# Designing a minibinder for a LuxR family regulator

The target is a LuxR family transcriptional regulator from Alphaproteobacteria.

Target sequence: MAEHNALPEAWIEHYTQQGLMVHDPVMRWLYAHSGACRWSAMGLPDPRGVMALAEGHGLRFGVAIACAPSSAAGQRSFASFAREDREFTEDEIAVLAAKLQRLHEATAPPTNLTRAELEALRMVRDGMLLKEIAARLGVSEGAVKQRLRNAKAKLGAKTGSQAVSVAVRYGLI

Starting binder: SKLFEEILEFFIDLLEKFGPGLKFEVGLPGNERAKKKFDFIGNMFKMSDKIEKTKDKKERKKLIKEFKEYVKKNTKYFKEN

Here is the predicted structure of the unmutated complex.
Amino acid sequence: MAEHNALPEAWIEHYTQQGLMVHDPVMRWLYAHSGACRWSAMGLPDPRGVMALAEGHGLRFGVAIACAPSSAAGQRSFASFAREDREFTEDEIAVLAAKLQRLHEATAPPTNLTRAELEALRMVRDGMLLKEIAARLGVSEGAVKQRLRNAKAKLGAKTGSQAVSVAVRYGLI
Amino acid sequence: SKLFEEILEFFIDLLEKFGPGLKFEVGLPGNERAKKKFDFIGNMFKMSDKIEKTKDKKERKKLIKEFKEYVKKNTKYFKEN
């Protein structure tokens, strides 16, 4: 997950030190839904008072937005936007949702990796050497190298280790 | 690259539509290149906000110089990748 945060530093510090993520109704909503919802409309319990604490840091009004995966192998995208002065309007929410959707589509995992390429990546993940992979798959070492080169290119990775890390993060292996 | 341009446009549009005070968190599908682009652009906007909030002229000039160095060092790399 590639995350970016423009929240108050004091809030981030408190949130992290107190482990609030597992009690945060906004995060609970984001993991369970797609679309947009004002924080005031989520209807989720807040037994630890996370929202009241957030309000004390200027995070009074907000909207949670989540995008469904682009494919069965894809990952979700999410955002939460906050302001102190007023609720977001429907037009503002639509703008934010559209921008998140565009970012989501631009970072969507590649869908063109072949079954053979994914098999090779899994074997590298599991610590197998090229010779072992070739033997297991019944192909030459050159064929394994070509599958891994193609997979690296499709994933935008420079090394086999990086390609494995990216593929795991996308849920492809 | 298309991804770099979309991230840049995202930050510009947020600033223009909602101002520098909008608080947010965004999580996208894992991609090391996307994270580096996001961090670079986000940090550019953070540095710009600090410059706007700095009233001392001498300190402000120092921050502007640091900002220009940061952008120069990183922009060519990210436009090509």

All structures and binding effects here are computed predictions, untested by experiment.

## The binder's strand and its surroundings

Does editing binder Leu22 to Phe and Leu28 to Gln raise or lower predicted affinity?

Result: It falls sharply, and no reliable complex emerges. In the starting design, our baseline, Leu22 rests against target Phe81 and Phe88, and Leu28 against target Leu103 and Thr107. Extra bulk or a polar amide may disrupt these largely greasy contacts.

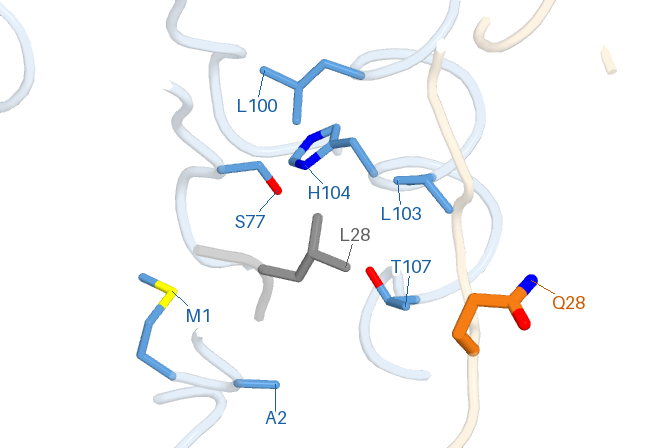
Leu28 to Gln, overlaid on the baseline pose near target Leu103 and Thr107, with the old side chain gray, the new orange and target residues blue. Dashes in these pictures mark polar contacts in a single prediction; the description keeps to bonds found in a majority of the models.

Is the modelled effect of Glu25 to Tyr with Ser48 to Phe enhancing, neutral or detrimental?

Result: Enhancing, and both edits enter the baseline. Glu25 sits near target Glu3, a like charge. Tyr25 hydrogen-bonds to that glutamate and adds packing against target Asn5 and Leu7, retaining the backbone bond to target Ser80. Position 48 makes no lasting target contact, so tyrosine is the likelier cause, though it is not tested alone.

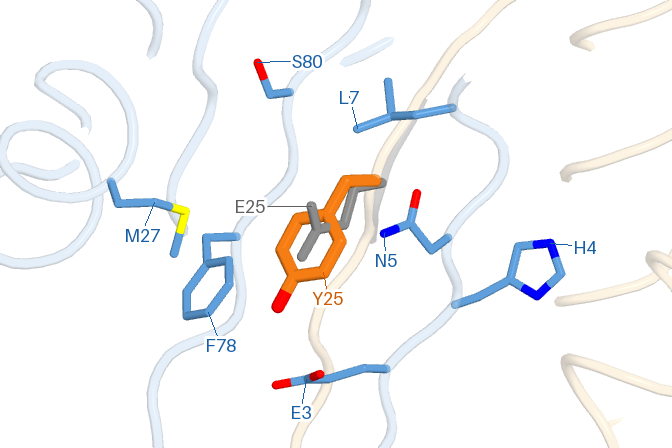
Glu25 to Tyr beside target Glu3, Asn5, Leu7 and Phe78.

## The first helix and the strand's ends

Would Glu6 to Ala with Leu14 to Phe be expected to beat the baseline?

Result: Probably not; it falls short. Alanine gives up Glu6's salt bridge to target Arg102. Phe14 keeps leucine's contact with target Phe81 and adds target Leu96, apparently without compensating.

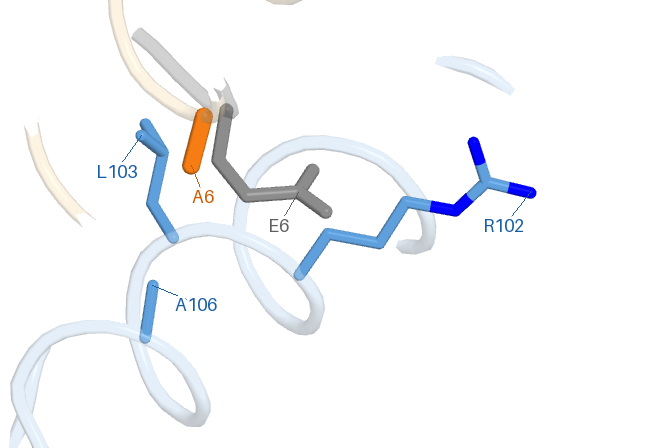
Glu6 to Ala beside target Arg102, Leu103 and Ala106.

Which is predicted to bind more strongly, the baseline or Lys23 to Tyr with Gly30 to Lys?

Result: The baseline, by far; the variant finds no dependable pose. Lys23 lies against target Pro8 and Leu59, while Gly30 bonds to the backbone of target Met1. A rigid ring or the loss of glycine's flexibility could disturb this pairing.

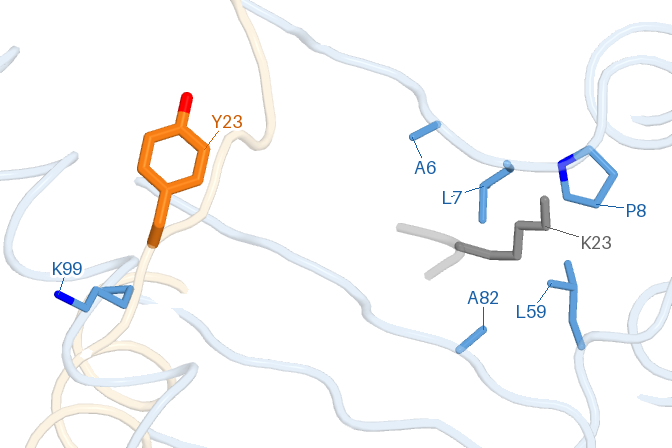
Lys23 to Tyr, overlaid on the baseline pose near target Pro8, Leu59 and Ala82.

Does Asp13 to Arg with Leu14 to Met enhance computed affinity?

Result: No, it is greatly diminished. Asp13's salt bridge to target Lys99 becomes an encounter between positive charges. Met14 also leaves target Phe81 for Leu96 and Lys99. Repulsion is a plausible cause, but either edit may contribute.

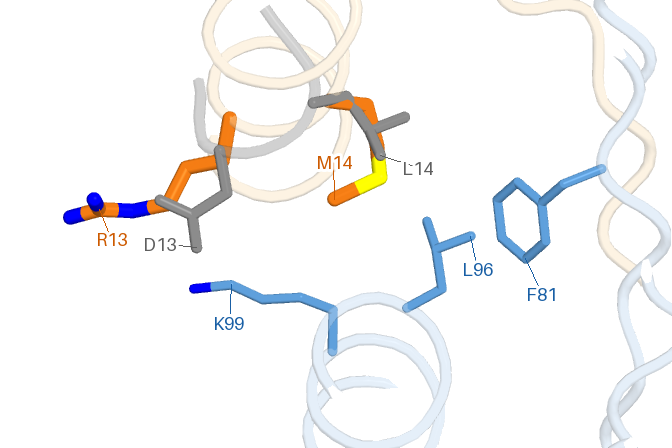
Asp13 to Arg and Leu14 to Met near target Phe81, Leu96 and Lys99.

## Along the strand and the first helix

How do Gly27 to Phe and Pro29 to Val affect predicted recognition?

Result: Recognition suffers. Phe27 keeps its backbone bond to target Phe78 and adds packing there and on target Met1. Val29 trades proline's bond to target Thr107 for one to Ser77, and binder Gly30 loses its bond to target Met1. The new packing may come at the expense of strand alignment.

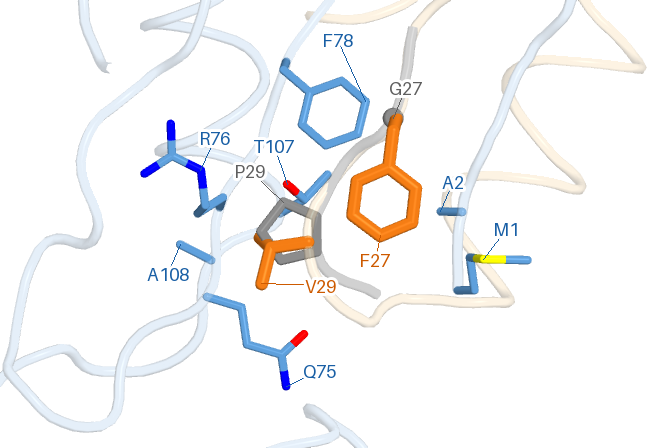
Gly27 to Phe and Pro29 to Val near target Met1, Gln75, Phe78 and Thr107.

With Phe18 to Leu and Tyr25 to Met, does the binder gain or lose modelled affinity?

Result: It loses a great deal. Phe18 nestles against target Phe88, Glu92 and Leu96, whereas the smaller leucine only grazes that region. Met25 still packs well but lacks tyrosine's hydrogen bond to target Glu3. Both losses could matter.

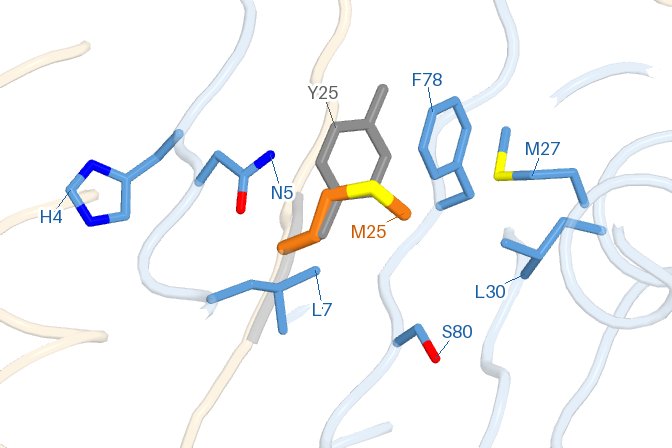
Tyr25 to Met near target Asn5, Leu7, Met27 and Phe78.

How would you classify the predicted effect of Lys23 to Gln with Phe24 to Ile?

Result: Strongly detrimental, with no trustworthy pose. In the baseline, both residues pair with the target's backbone, and Phe24's ring contacts target His4, Ala6 and Phe81. Isoleucine may fill that space poorly, and glutamine removes a charge.

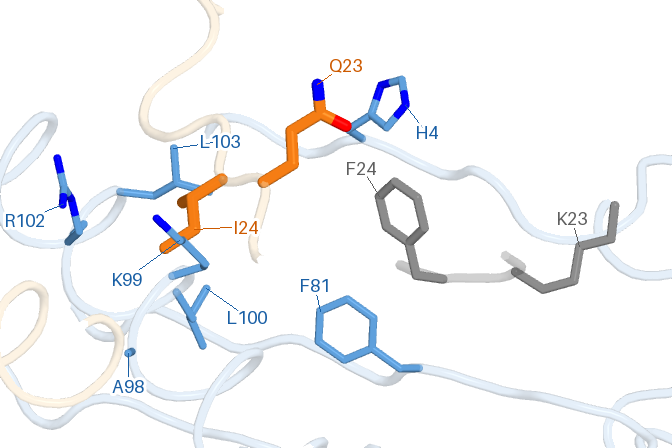
Lys23 to Gln and Phe24 to Ile, overlaid on the baseline pose near target His4 and Phe81.

If built, would Leu3 to Thr with Phe18 to Arg be expected to outbind the baseline?

Result: Probably not; it falls far short. Thr3 barely retains leucine's packing on target Ala106 and loses Thr107. Arg18 only skims target Arg83, Arg86 and Glu92, abandoning Phe88 and Leu96. The binder shifts, and its Glu6 loses the salt bridge to target Arg102. Both helix positions seem to favor hydrophobic side chains.

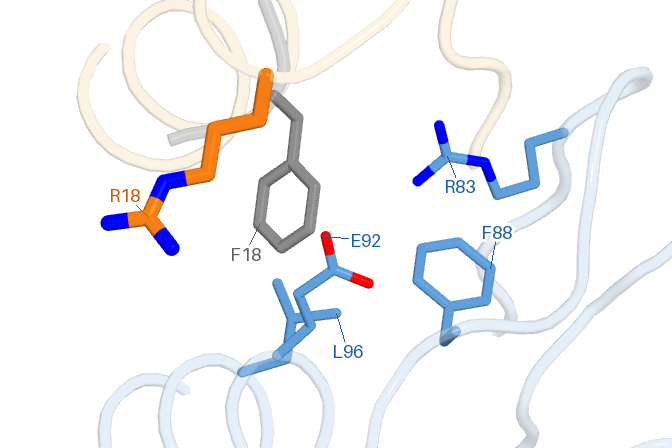
Phe18 to Arg near target Arg83, Phe88, Glu92 and Leu96.

## The strand and the second helix

Rank Phe24 to Tyr with Lys35 to Ser against the baseline: which should bind more strongly?

Result: The baseline is predicted to be stronger. Tyr24 keeps the ring's contacts and adds a hydrogen bond to target His4. Ser35, like lysine, touches target Ala2 and bonds to Glu3's backbone. These contacts do not explain the decline, although binder Lys46 loses a salt bridge to target Glu9.

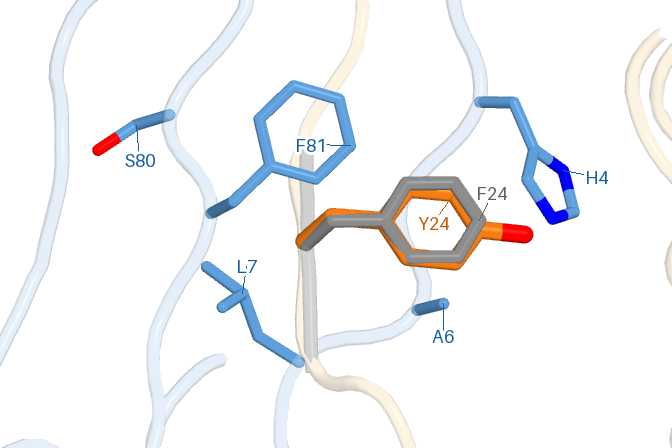
Phe24 to Tyr beside target His4, Ala6 and Phe81.

Does Arg33 to Leu with Lys35 to Ser improve predicted affinity?

Result: No, it is comparable, and the baseline stays. Neither side chain at position 33 steadily contacts the target. Ser35 loses lysine's packing on target Ala2 but keeps the bond to Glu3's backbone, so serine seems tolerable here.

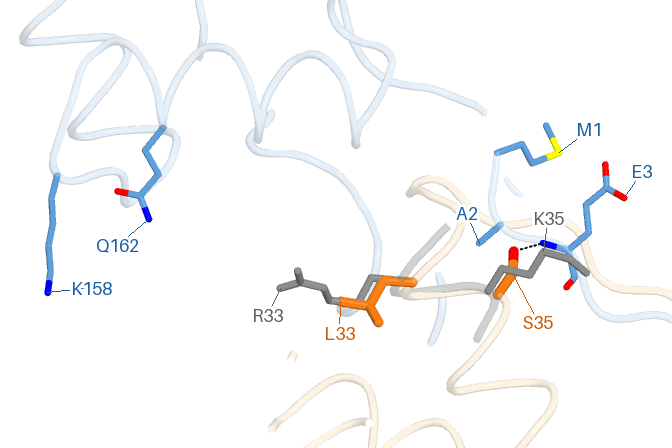
Arg33 to Leu and Lys35 to Ser near target Ala2, Glu3 and Lys158.

What happens to modelled recognition with Phe24 to Tyr and Leu28 to Ile?

Result: It looks essentially the same, so neither edit is kept. Tyr24 reproduces phenylalanine's contacts, this time without bonding to target His4. Ile28 preserves leucine's packing on target Leu103 and Thr107. Both Tyr24 and Ser35 have now appeared in neutral pairs, so neither clearly explains their joint decline.

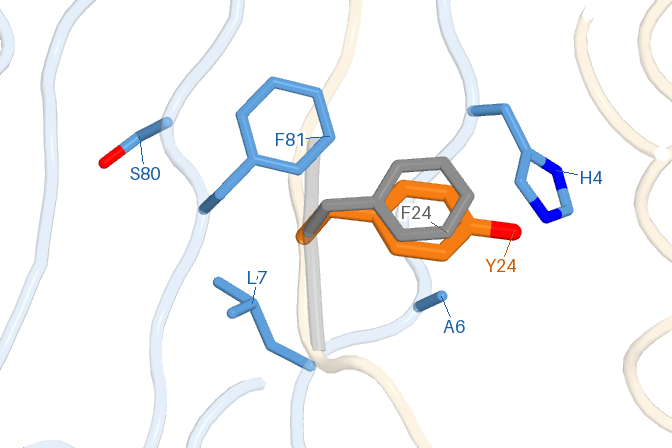
Phe24 to Tyr near target His4, Ala6 and Leu7.

Do Pro29 to Val and Glu32 to Lys bring a gain or a loss in computed affinity?

Result: A gain, and both edits join the baseline. Proline contacts target Gln75 and Thr107; valine instead packs against target Met1, Tyr31, Arg76 and Phe78. It also bonds to Arg76's backbone, perhaps helped by the amide hydrogen that proline lacks. Lys32 reaches target Arg169, whereas glutamate had no steady partner. Val29 fared worse alongside Phe27, so its value may depend on its neighbors.

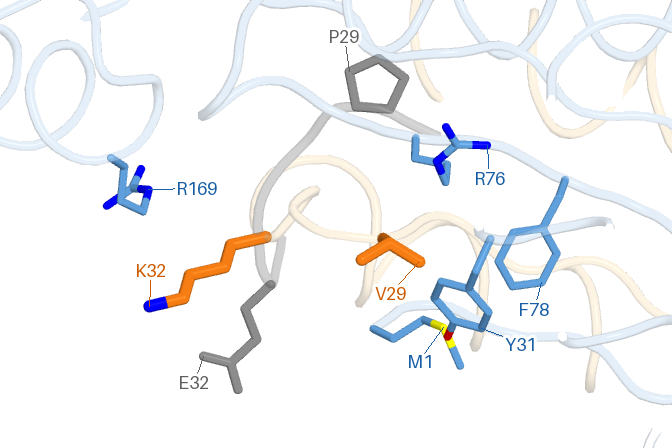
Pro29 to Val and Glu32 to Lys near target Tyr31, Arg76, Phe78 and Arg169, with the old binder overlaid on the new pose.

## The strand, adjoining loop and helices

Is Ile7 to Met with Gly30 to Lys predicted to be enhancing, neutral or detrimental?

Result: Detrimental. Ile7 only brushes target Leu103, and Gly30 target Gln75. Met7 reaches target His4, while Lys30 hydrogen-bonds to target Ser77, His104 and Thr107. However, the binder moves and its Glu6 loses the salt bridge to target Arg102, which may outweigh the new bonds.

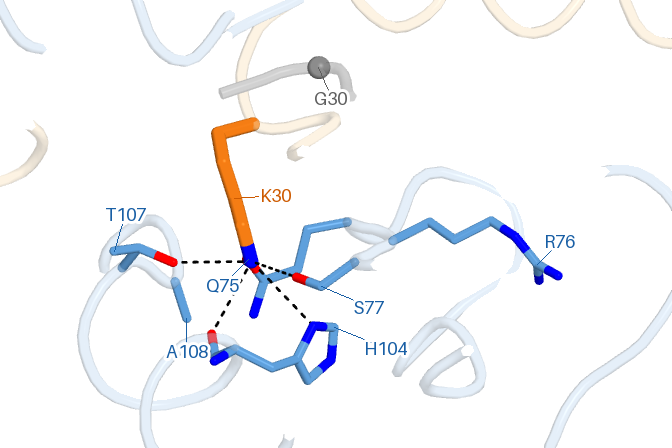
Gly30 to Lys near target Ser77, His104 and Thr107.

Would Lys23 to Tyr with Phe38 to Tyr surpass the baseline in modelled binding?

Result: Probably not; it trails badly. Tyr23 keeps lysine's contacts and adds target Leu7. Tyr38 loses phenylalanine's packing on target Glu3 and His4, touching Met1 and Ala2 instead, and the pose changes. Its hydroxyl may fit poorly, though Tyr23 also featured in an earlier large decline.

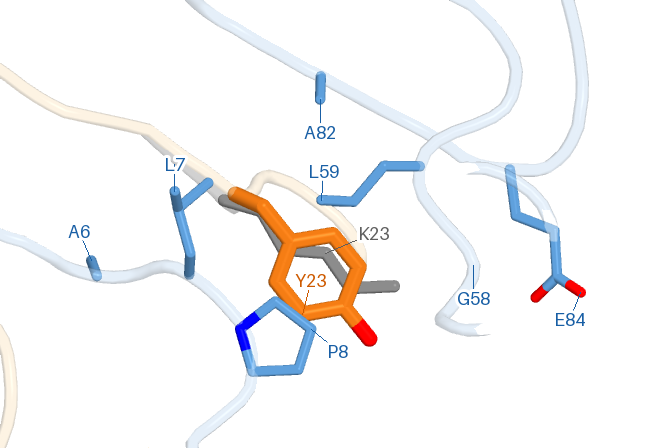
Lys23 to Tyr beside target Leu7, Pro8, Leu59 and Ala82.

Which should bind better, Ile7 to Met with Gly27 to Phe, or the baseline?

Result: The baseline, by a wide predicted margin. Met7 firms up isoleucine's light contact with target Leu103, and Phe27 again adds packing on target Met1 and Phe78. Meanwhile, binder Tyr25 loses target Met27 and binder Leu28 loses target Ser77. The ring may crowd the strand, but neither edit is isolated.

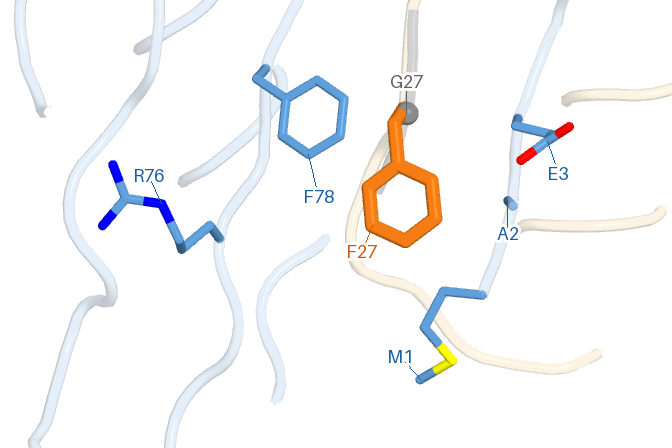
Gly27 to Phe beside target Met1 and Phe78.

## What this target wants

The best design carries Glu25 to Tyr, Ser48 to Phe, Pro29 to Val and Glu32 to Lys. It is predicted to bind far better than the start, with a confidently modelled interface.

Final binder: SKLFEEILEFFIDLLEKFGPGLKFYVGLVGNKRAKKKFDFIGNMFKMFDKIEKTKDKKERKKLIKEFKEYVKKNTKYFKEN

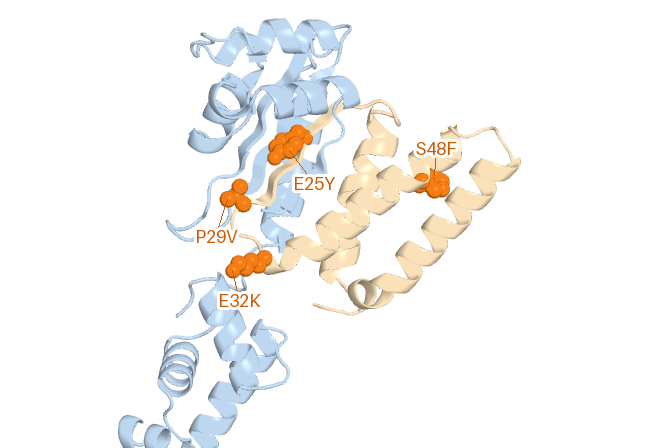
The final complex, with the target pale blue, the binder pale orange and the changed side chains as orange spheres.

The predictions favor a binder strand, residues 23 to 29, that pairs with the target's backbone along Ala2 to Ala6 and Arg76 to Ala82. Its preferred side chains are lysine at 23, an aromatic ring at 24, tyrosine at 25 facing target Glu3, glycine at 27, leucine or isoleucine at 28, and valine at 29, accompanied by Lys32.

Around the strand, they favor hydrophobic binder residues: Leu14 and Leu22 against target Phe81, Phe18 against target Leu96, and Phe38 against target His4. Acidic binder positions 6 and 13 complement target Arg102 and Lys99.

They disfavor like charges facing target Glu3 or Lys99, bulk at binder positions 27 and 30, and smaller or polar replacements for the hydrophobic anchors. Because every trial pairs edits, these preferences remain inferences.